A loop leucine of the Acidothermus flagellar assembly factor FliW sat at the heart of the site, touched by all three helices of a 63-residue minibinder. Every structure and binding outcome described here was computed, with no measured affinity behind it.

Target sequence: MPYTADRRTTVTATAVDVPIINVAGSLAGFPDAHRFALVRVRPDTPLLFRMVCLDLPGLEFVAAAPFPFFPEYAPEIDDETAERLELTSSADAVLLVLLTVGPTIAETTANLFAPIVVNVHTGMASQVPLVGSGYSLREPLRRPT

Starting binder: MDFEDMSPEEKEETLRELEEMLFEEGLRFVREHGRKRPAQAASLIRAALWFGGRGAEALAAQL

Modelled complex:
């Protein structure tokens, strides 16, 4: 029941709770940043989020589902990660990537090297370096237009 | 100018534009690739459902 454990820490007391994830280990080189609220930028756009750290005030990242911009992206989740995150099925997981947002979409890059794997049932997450994969830490977004 | 140097209003506008494009590309992805890549389409729909719900129905409708 990961969703109900921290309801009183959400910013919205009378509305829908925002999801909170717990990142094991280090995220983007911040070893003390573990709990993040995933805040939608707008209610009708569910694929881009502000990851607002609850442990280190003022720390936040922008994260996105990767497949719309990178349709060939095919990261492999190894057994060690699946065991750590208590993933019993691929249906338990969501993939997110951190973005380095530029002044325009053309100047925005994604960290395809180290996706964030989230267990949607527990909120447990880990950033997973895909060593040897060839994926880039700063892959430009590739717009079709 | 870096995103972090923008005013709060400029940051919001930038993220709004990015999310609109991401969602439109998501609809296109599910429509064009979803049957050939069902695990990726499901992951995208789960992300939408878990974080917002409304967009998940629109994405699933593309299958």
């Amino acid at each position: 029941m990961p969703y109900t454990a921290d309801r009183r820490t959400t910013v919205t007391a009378t509305a829908v709770d925002v999801p909170i994830i717990n990142v094991a280990g280090s995220l983007a080189g911040f070893p003390d940043a573990h709990r993040f609220a995933l805040v939608r930028v707008r209610p009708d756009t569910p694929l881009l989020f502000r990851m607002v750290c609850l442990d280190l005030p003022g720390l936040e990242f922008v994260a996105a589902a990767p497949f719309p911009f990178f349709p060939e992206y095919a990261p492999e989740i190894d057994d060690e990660t699946a065991e750590r995150l208590e993933l019993t099925s691929s249906a338990d997981a969501v993939l997110l990537v951190l973005l380095t947002v530029g002044p325009t979409i053309a100047e925005t890059t994604a960290n395809l090297f180290a996706p964030i794997v989230v267990n949607v049932h527990t909120g447990m997450a880990s950033q997973v370096p895909l060593v040897g994969s060839g994926y880039s830490l700063r892959e430009p977004l590739r717009r079709p237009t | 100018m870096d995103f972090e140097d923008m005013s709060p209003e400029e940051k919001e506008e930038t993220l709004r534009e990015l999310e609109e494009m991401l969602f439109e590309e998501g609809l296109r992805f599910v429509r064009e690739h979803g049957r050939k890549r069902p695990a990726q389409a499901a992951s995208l729909i789960r992300a939408a459902l878990w974080f917002g719900g409304r967009g998940a129905e629109a994405l699933a409708a593309q299958l």

That leucine was Leu47. The binder's first helix ran past it and the target's Leu48, Pro68 and Phe69, while the second laid Trp50 and Phe51 on a hydrophobic patch around target Leu38. Each mutant carried substitutions in the current lead, initially the starting binder, and the contact partners named below all belong to the target.

The first mutant combined L18I and L22P in helix 1. Leu18 had touched the target's Leu48, Phe69 and Ile105, and Leu22 had nestled among Leu47, Leu48, Pro68 and Phe69. It was predicted to bind far more weakly, and no reliable complex emerged. Proline lacks a backbone amide hydrogen and probably disrupted the helix, although isoleucine may have contributed.

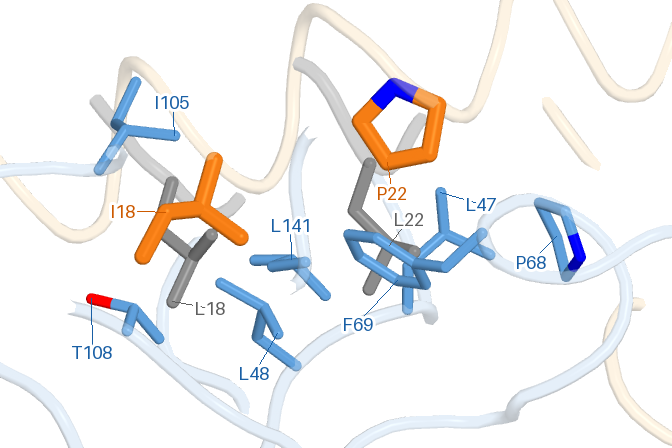
L18I and L22P near Leu48, Phe69 and Ile105, with old side chains gray, new ones orange and target residues blue. Dashes in these pictures mark polar contacts in a single prediction; the discussion ignores those that don't recur across predictions.

Next came E17D, E20N, E25S and L59F. Glu17 had no steady partner, Glu20 formed a salt bridge with target Arg42, Glu25 lay against Pro68 and Phe69, and Leu59 reached Leu47 from helix 3. Predicted binding was weaker. Asp17 met Ile105 and Phe59 kept Leu47, but Asn20 lost the salt bridge and Ser25 reached only Pro68, losses that may have outweighed the new packing.

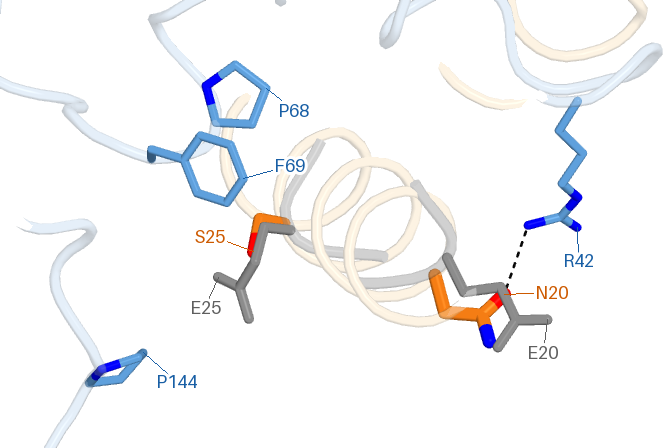
E25S and E20N with target Arg42, Pro68 and Phe69.

E25I and F29V altered the end of helix 1, where Glu25 covered target Pro68 and Phe69, and Phe29 covered Phe67 and Pro71. This pair was predicted to bind much more weakly. Val29 lost Pro71, yet both new residues reached Pro144, so the contacts explained little. Beta-branched side chains favor helices less, which offered one possible reason.

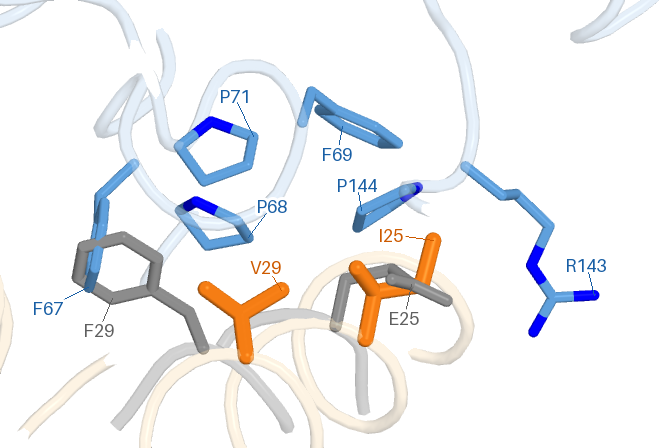
F29V and E25I beside target Phe67, Pro68, Pro71 and Pro144.

L18P, L22M, F29K and A47V replaced the two leucines on target Leu48 and Phe69, the phenylalanine on Phe67 and Pro71, and a helix 2 alanine facing Val94. Computed binding fell steeply, and the binder could not be placed with confidence. A helical proline was again a suspect, as was a charge on a nonpolar patch.

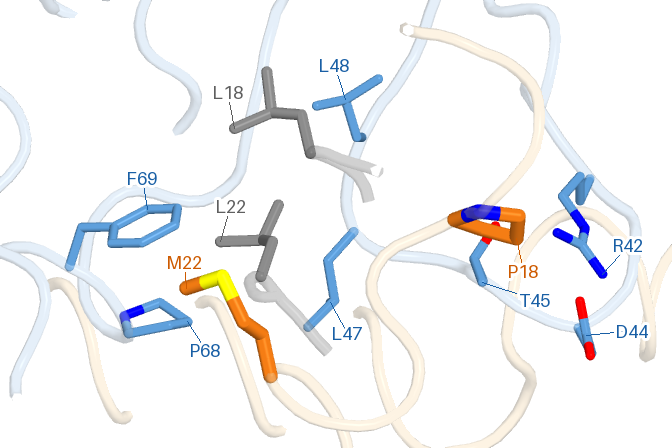
L18P and L22M overlaid on the current lead's pose, near target Leu47, Leu48 and Phe69.

A47R changed the same alanine against target Val94, and G52F changed a loop glycine with no lasting contact. The mutant was predicted to bind far more weakly and gave no dependable structure of the complex. Arginine was plausibly too large and polar for that spot, and the loop may have needed glycine's flexibility.

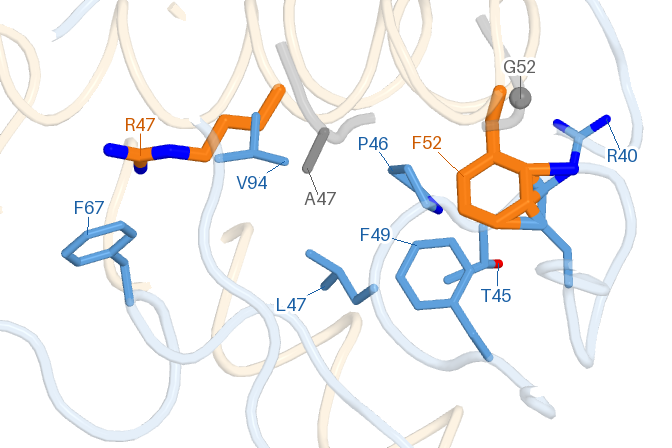
A47R and G52F with target Pro46, Leu47, Phe49 and Val94.

Another mutant carried R16E, H33R, R46L and A48M. Arg16 had lain beside the like-charged target Arg42, His33 had grazed Pro71, Arg46 had hydrogen-bonded to the backbone of Ser90, Ala91 and Ala93, and Ala48 had rested on Pro46. The prediction was for much weaker binding. Arg33 gained a salt bridge with Glu72, but Leu46 could not replace the hydrogen bonds. Met48 spread onto Thr45, perhaps displacing the binder's Glu19, which lost its bond there.

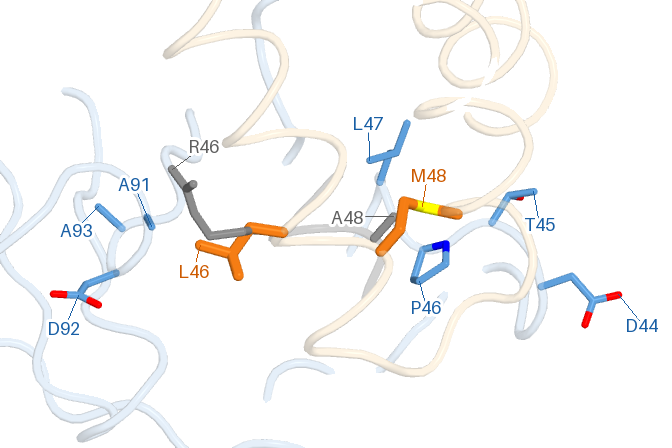
R46L and A48M with target Thr45, Pro46, Ala91 and Asp92.

L22T, G26A, Q40L and F51L spanned two helices. Leu22 had occupied the patch around target Leu48, Gly26 had skimmed Pro68, Gln40 had touched Phe67, and Phe51 had covered Pro19, Leu38 and Phe49. Together they were predicted to weaken binding greatly. No trustworthy arrangement was found, though shrinking two hydrophobic anchors at once seemed a likely cause.

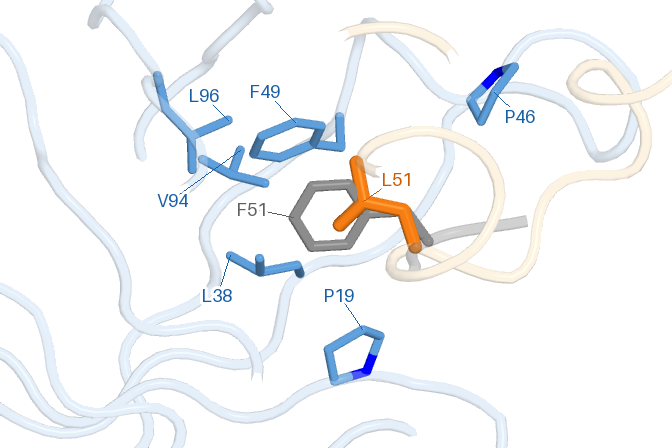
F51L among target Pro19, Leu38, Phe49 and Leu96.

E20G and A48V replaced the salt-bridge partner of target Arg42 and the alanine on Pro46. This mutant was predicted to bind more weakly. Val48 added contact with Leu47, but Gly20 hardly reached Arg42, and the binder's Glu19 again lost its hydrogen bond to Thr45. The missing charge, a looser helix or crowding at position 48 could each have contributed.

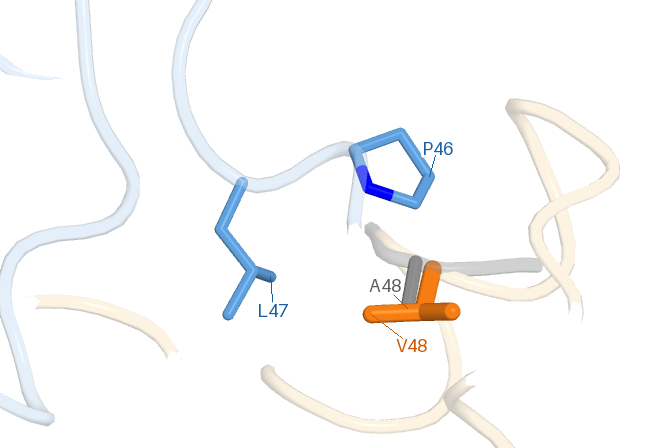
A48V against target Pro46 and Leu47.

L22E, F29N, H33P and L44V all faced the target's proline-rich loop, with Leu22 and Leu44 on Pro68 as well as Leu47, Phe29 on Phe67 and Pro71, and His33 just brushing Pro71. Modelled binding was far weaker, with no convincing placement. Polar groups on hydrophobic surface and a proline in helix 1 were both probable liabilities.

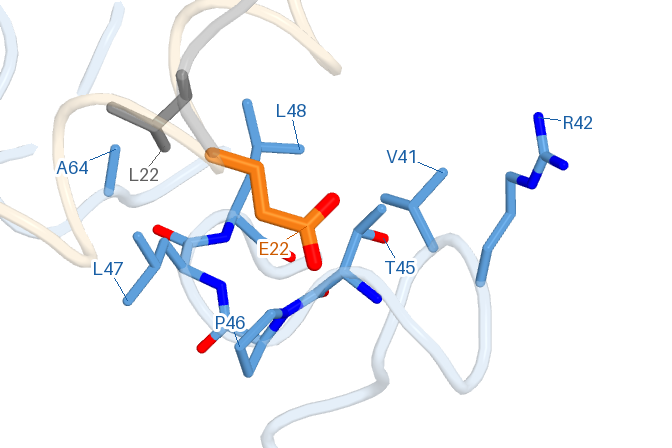
L22E superimposed on the current lead's pose, near target Leu47, Leu48 and Ala64.

E25T and A48D revisited the glutamate on target Pro68 and Phe69 and the alanine on Pro46. The pair was predicted to bind much more weakly, and its contacts could not be assigned reliably. Aspartate may have buried a charge where a methyl group had fitted, while threonine put another beta-branched residue into a helix.

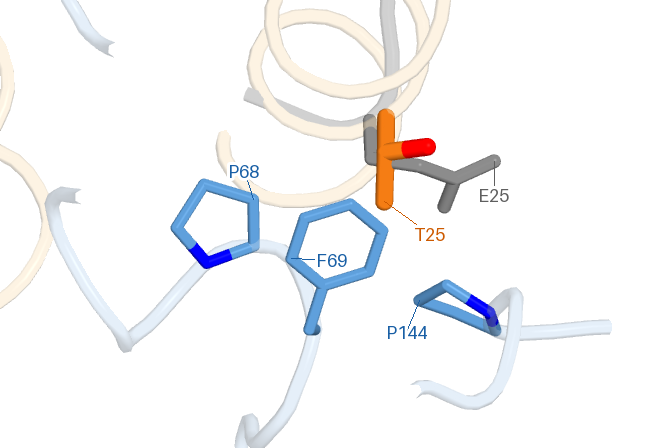
E25T with target Pro68, Phe69 and Pro144.

F3Y and L22F followed. Phe3, in the binder's opening loop, had touched target Val101, and Leu22 had contacted Leu47, Leu48, Pro68 and Phe69. This mutant was predicted to bind more tightly and became the current lead. Tyr3 simply kept Val101, whereas Phe22 gave up Leu47 and extended to Ala64, Leu99 and Leu141. The ring probably filled a pocket that leucine had left partly empty, although neither substitution was tested alone.

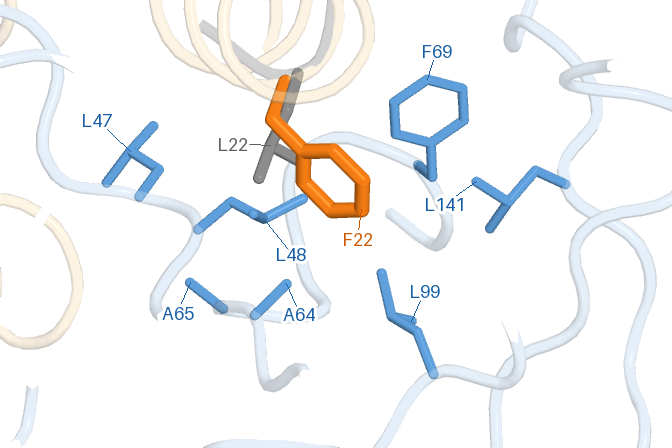
L22F among target Leu48, Ala64, Phe69, Leu99 and Leu141.

On that background came E19D, M21F, E24Q and R28E, all in helix 1. Glu19 had hydrogen-bonded to target Thr45 and the backbone of Leu47 and Leu48, while Met21 had touched Phe69, Ile105 and Arg143. Glu24 had paired with Arg143, and Arg28 had bonded to the backbone of Pro144. Predicted affinity dropped sharply. Phe21 retained Phe69 and Ile105, but the shorter Asp19 lost Arg42 and Leu47, and Gln24 and Glu28 had no steady partners. The combined loss of polar contacts was the likely cost.

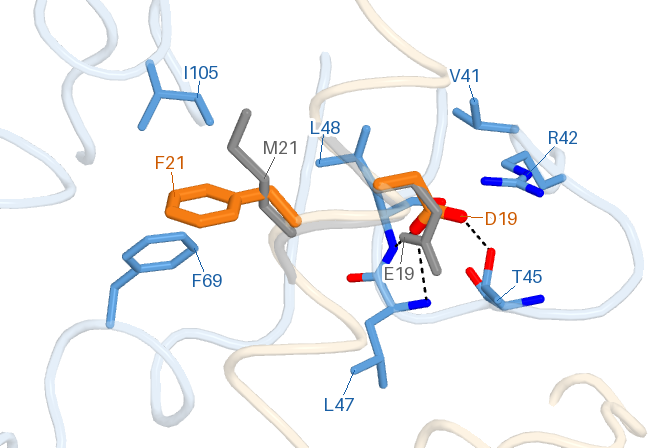
E19D and M21F with target Thr45, Leu47, Leu48, Phe69 and Ile105.

L15I, R28K, L44Y and F51L were then made together. Leu15 had lain on target Val41, Arg50 and Val62, Arg28 had bonded to Pro144, Leu44 had touched Leu47 and Pro68, and Phe51 had covered Pro19, Leu38, Pro46 and Phe49. The result was predicted to bind far more weakly. Ile15 traded Arg50 for Val101, Lys28 lost the hydrogen bond, Tyr44 added Ala65, and Leu51 exchanged Pro19 and Pro46 for Leu47. Both mutants containing F51L had now fared badly, suggesting, without proving, that the ring mattered.

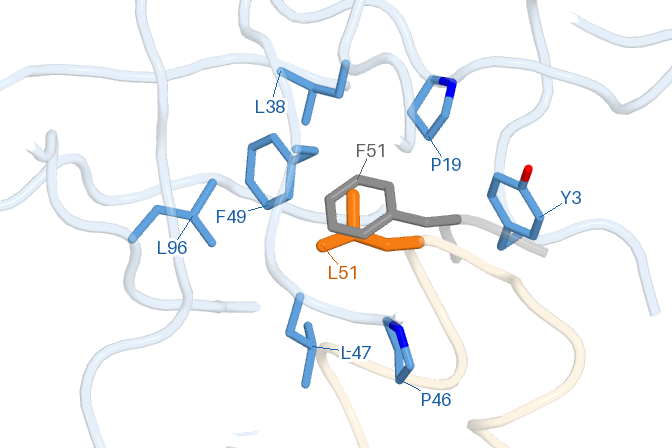
F51L with target Pro19, Leu38, Pro46, Leu47 and Phe49.

Y3F, L18F, F29M and R37Y formed the next mutant. Tyr3 had touched target Val101, Leu18 had met Leu48 and Val101, and Phe29 had lain on Phe67 and Pro71. Arg37, in the loop after helix 1, had contacted Glu72 and bonded to the backbone of Pro71. Tighter binding was predicted, making this the current lead. Phe18 lay across Val101, Thr104 and Ile105, Tyr37 hydrogen-bonded to Glu72, and Phe3 and Met29 kept their predecessors' partners. Either new ring, at 18 or 37, may have helped by covering a target loop more fully.

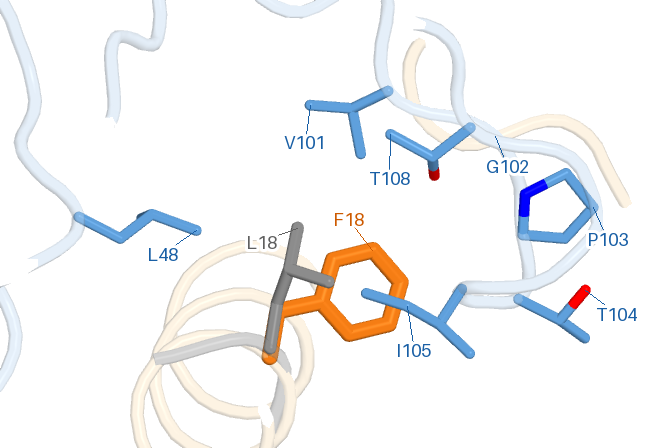
L18F near target Leu48, Val101, Thr104 and Ile105.

F18Y and M21A changed the ring on target Val101, Thr104 and Ile105 and the methionine beside Ile105. Predicted binding was essentially unchanged, so the current lead stayed. Tyr18 added hydrogen bonds to the target backbone from Gly102 to Ile105, while Ala21 made only glancing contact. The gain and loss may have cancelled, or the new bonds may merely have replaced bonds to water.

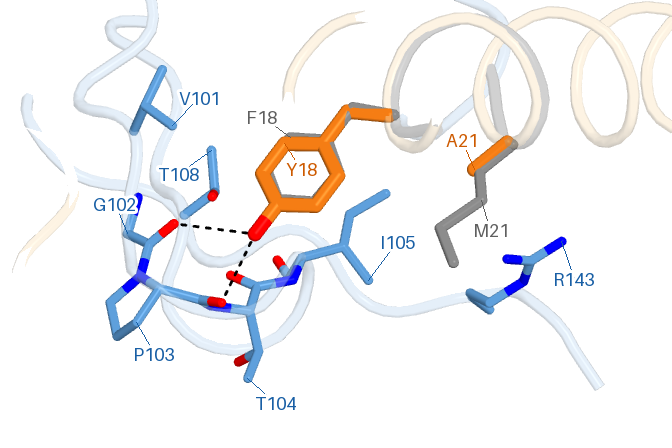
F18Y and M21A along the target loop from Val101 to Ile105.

M1Y, F18L, F22Y and M29Y were also tried. Met1 had brushed target Pro103, Phe18 had covered Val101, Thr104 and Ile105, Phe22 had filled the pocket containing Leu48 and Leu99, and Met29 had touched Phe67 and Pro71. This mutant was predicted to bind much more weakly. Tyr1 remained peripheral, Leu18 traded Thr104 for Leu48, and Tyr29 added Pro68. Tyr22 bonded to the backbone of Ala65 but lost Leu48 and Leu99, suggesting that its hydroxyl drew the ring away from the hydrophobic lining.

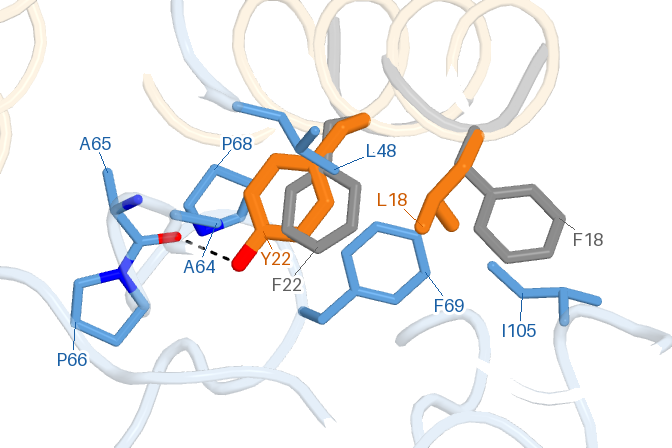
F22Y and F18L with target Leu48, Ala65, Phe69 and Ile105.

The best design overall therefore carried L18F, L22F, F29M and R37Y, with position 3 restored to phenylalanine. It was predicted to bind far more tightly than the starting binder, through a confidently modelled interface.

Final binder: MDFEDMSPEEKEETLREFEEMFFEEGLRMVREHGRKYPAQAASLIRAALWFGGRGAEALAAQL

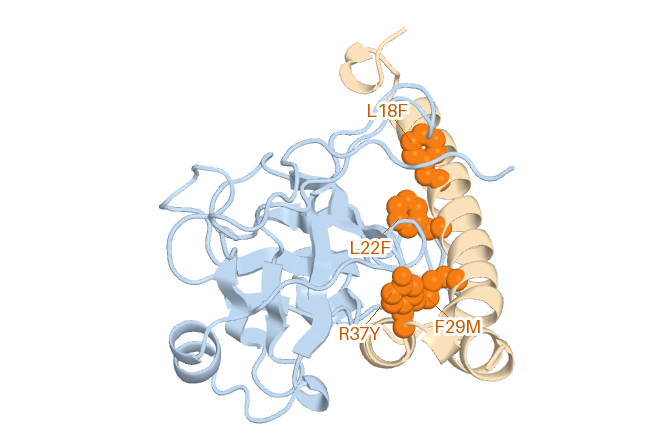
The final complex, with the target pale blue, the binder pale orange and side chains that differ from the start as orange spheres.

Against this target, the predictions favored aromatic anchors on intact helices, though substitutions always came in groups and each preference remained an inference. Binder position 22 did best with phenylalanine, reaching target Leu48, Leu99 and Leu141. Position 18 suited phenylalanine or tyrosine along the Val101 loop, and methionine at 29 with tyrosine at 37 suited the stretch from Phe67 to Glu72. On helix 2, Phe51 and the never-varied Trp50 covered the patch around target Leu38, with leucine at 44 and small alanines at 47 and 48 nearby.

Around those anchors, the predictions favored keeping long polar side chains on the binder: Glu19 for target Thr45 and the adjoining backbone, Glu20 for Arg42, Glu25 across Pro68 and Phe69, and Arg46 for the backbone near Ser90. They disfavored mutants with proline in helix 1, smaller or more polar residues at 22, beta-branching at 25 or 29, bulk or charge at 47 and 48, or leucine in place of the ring at 51.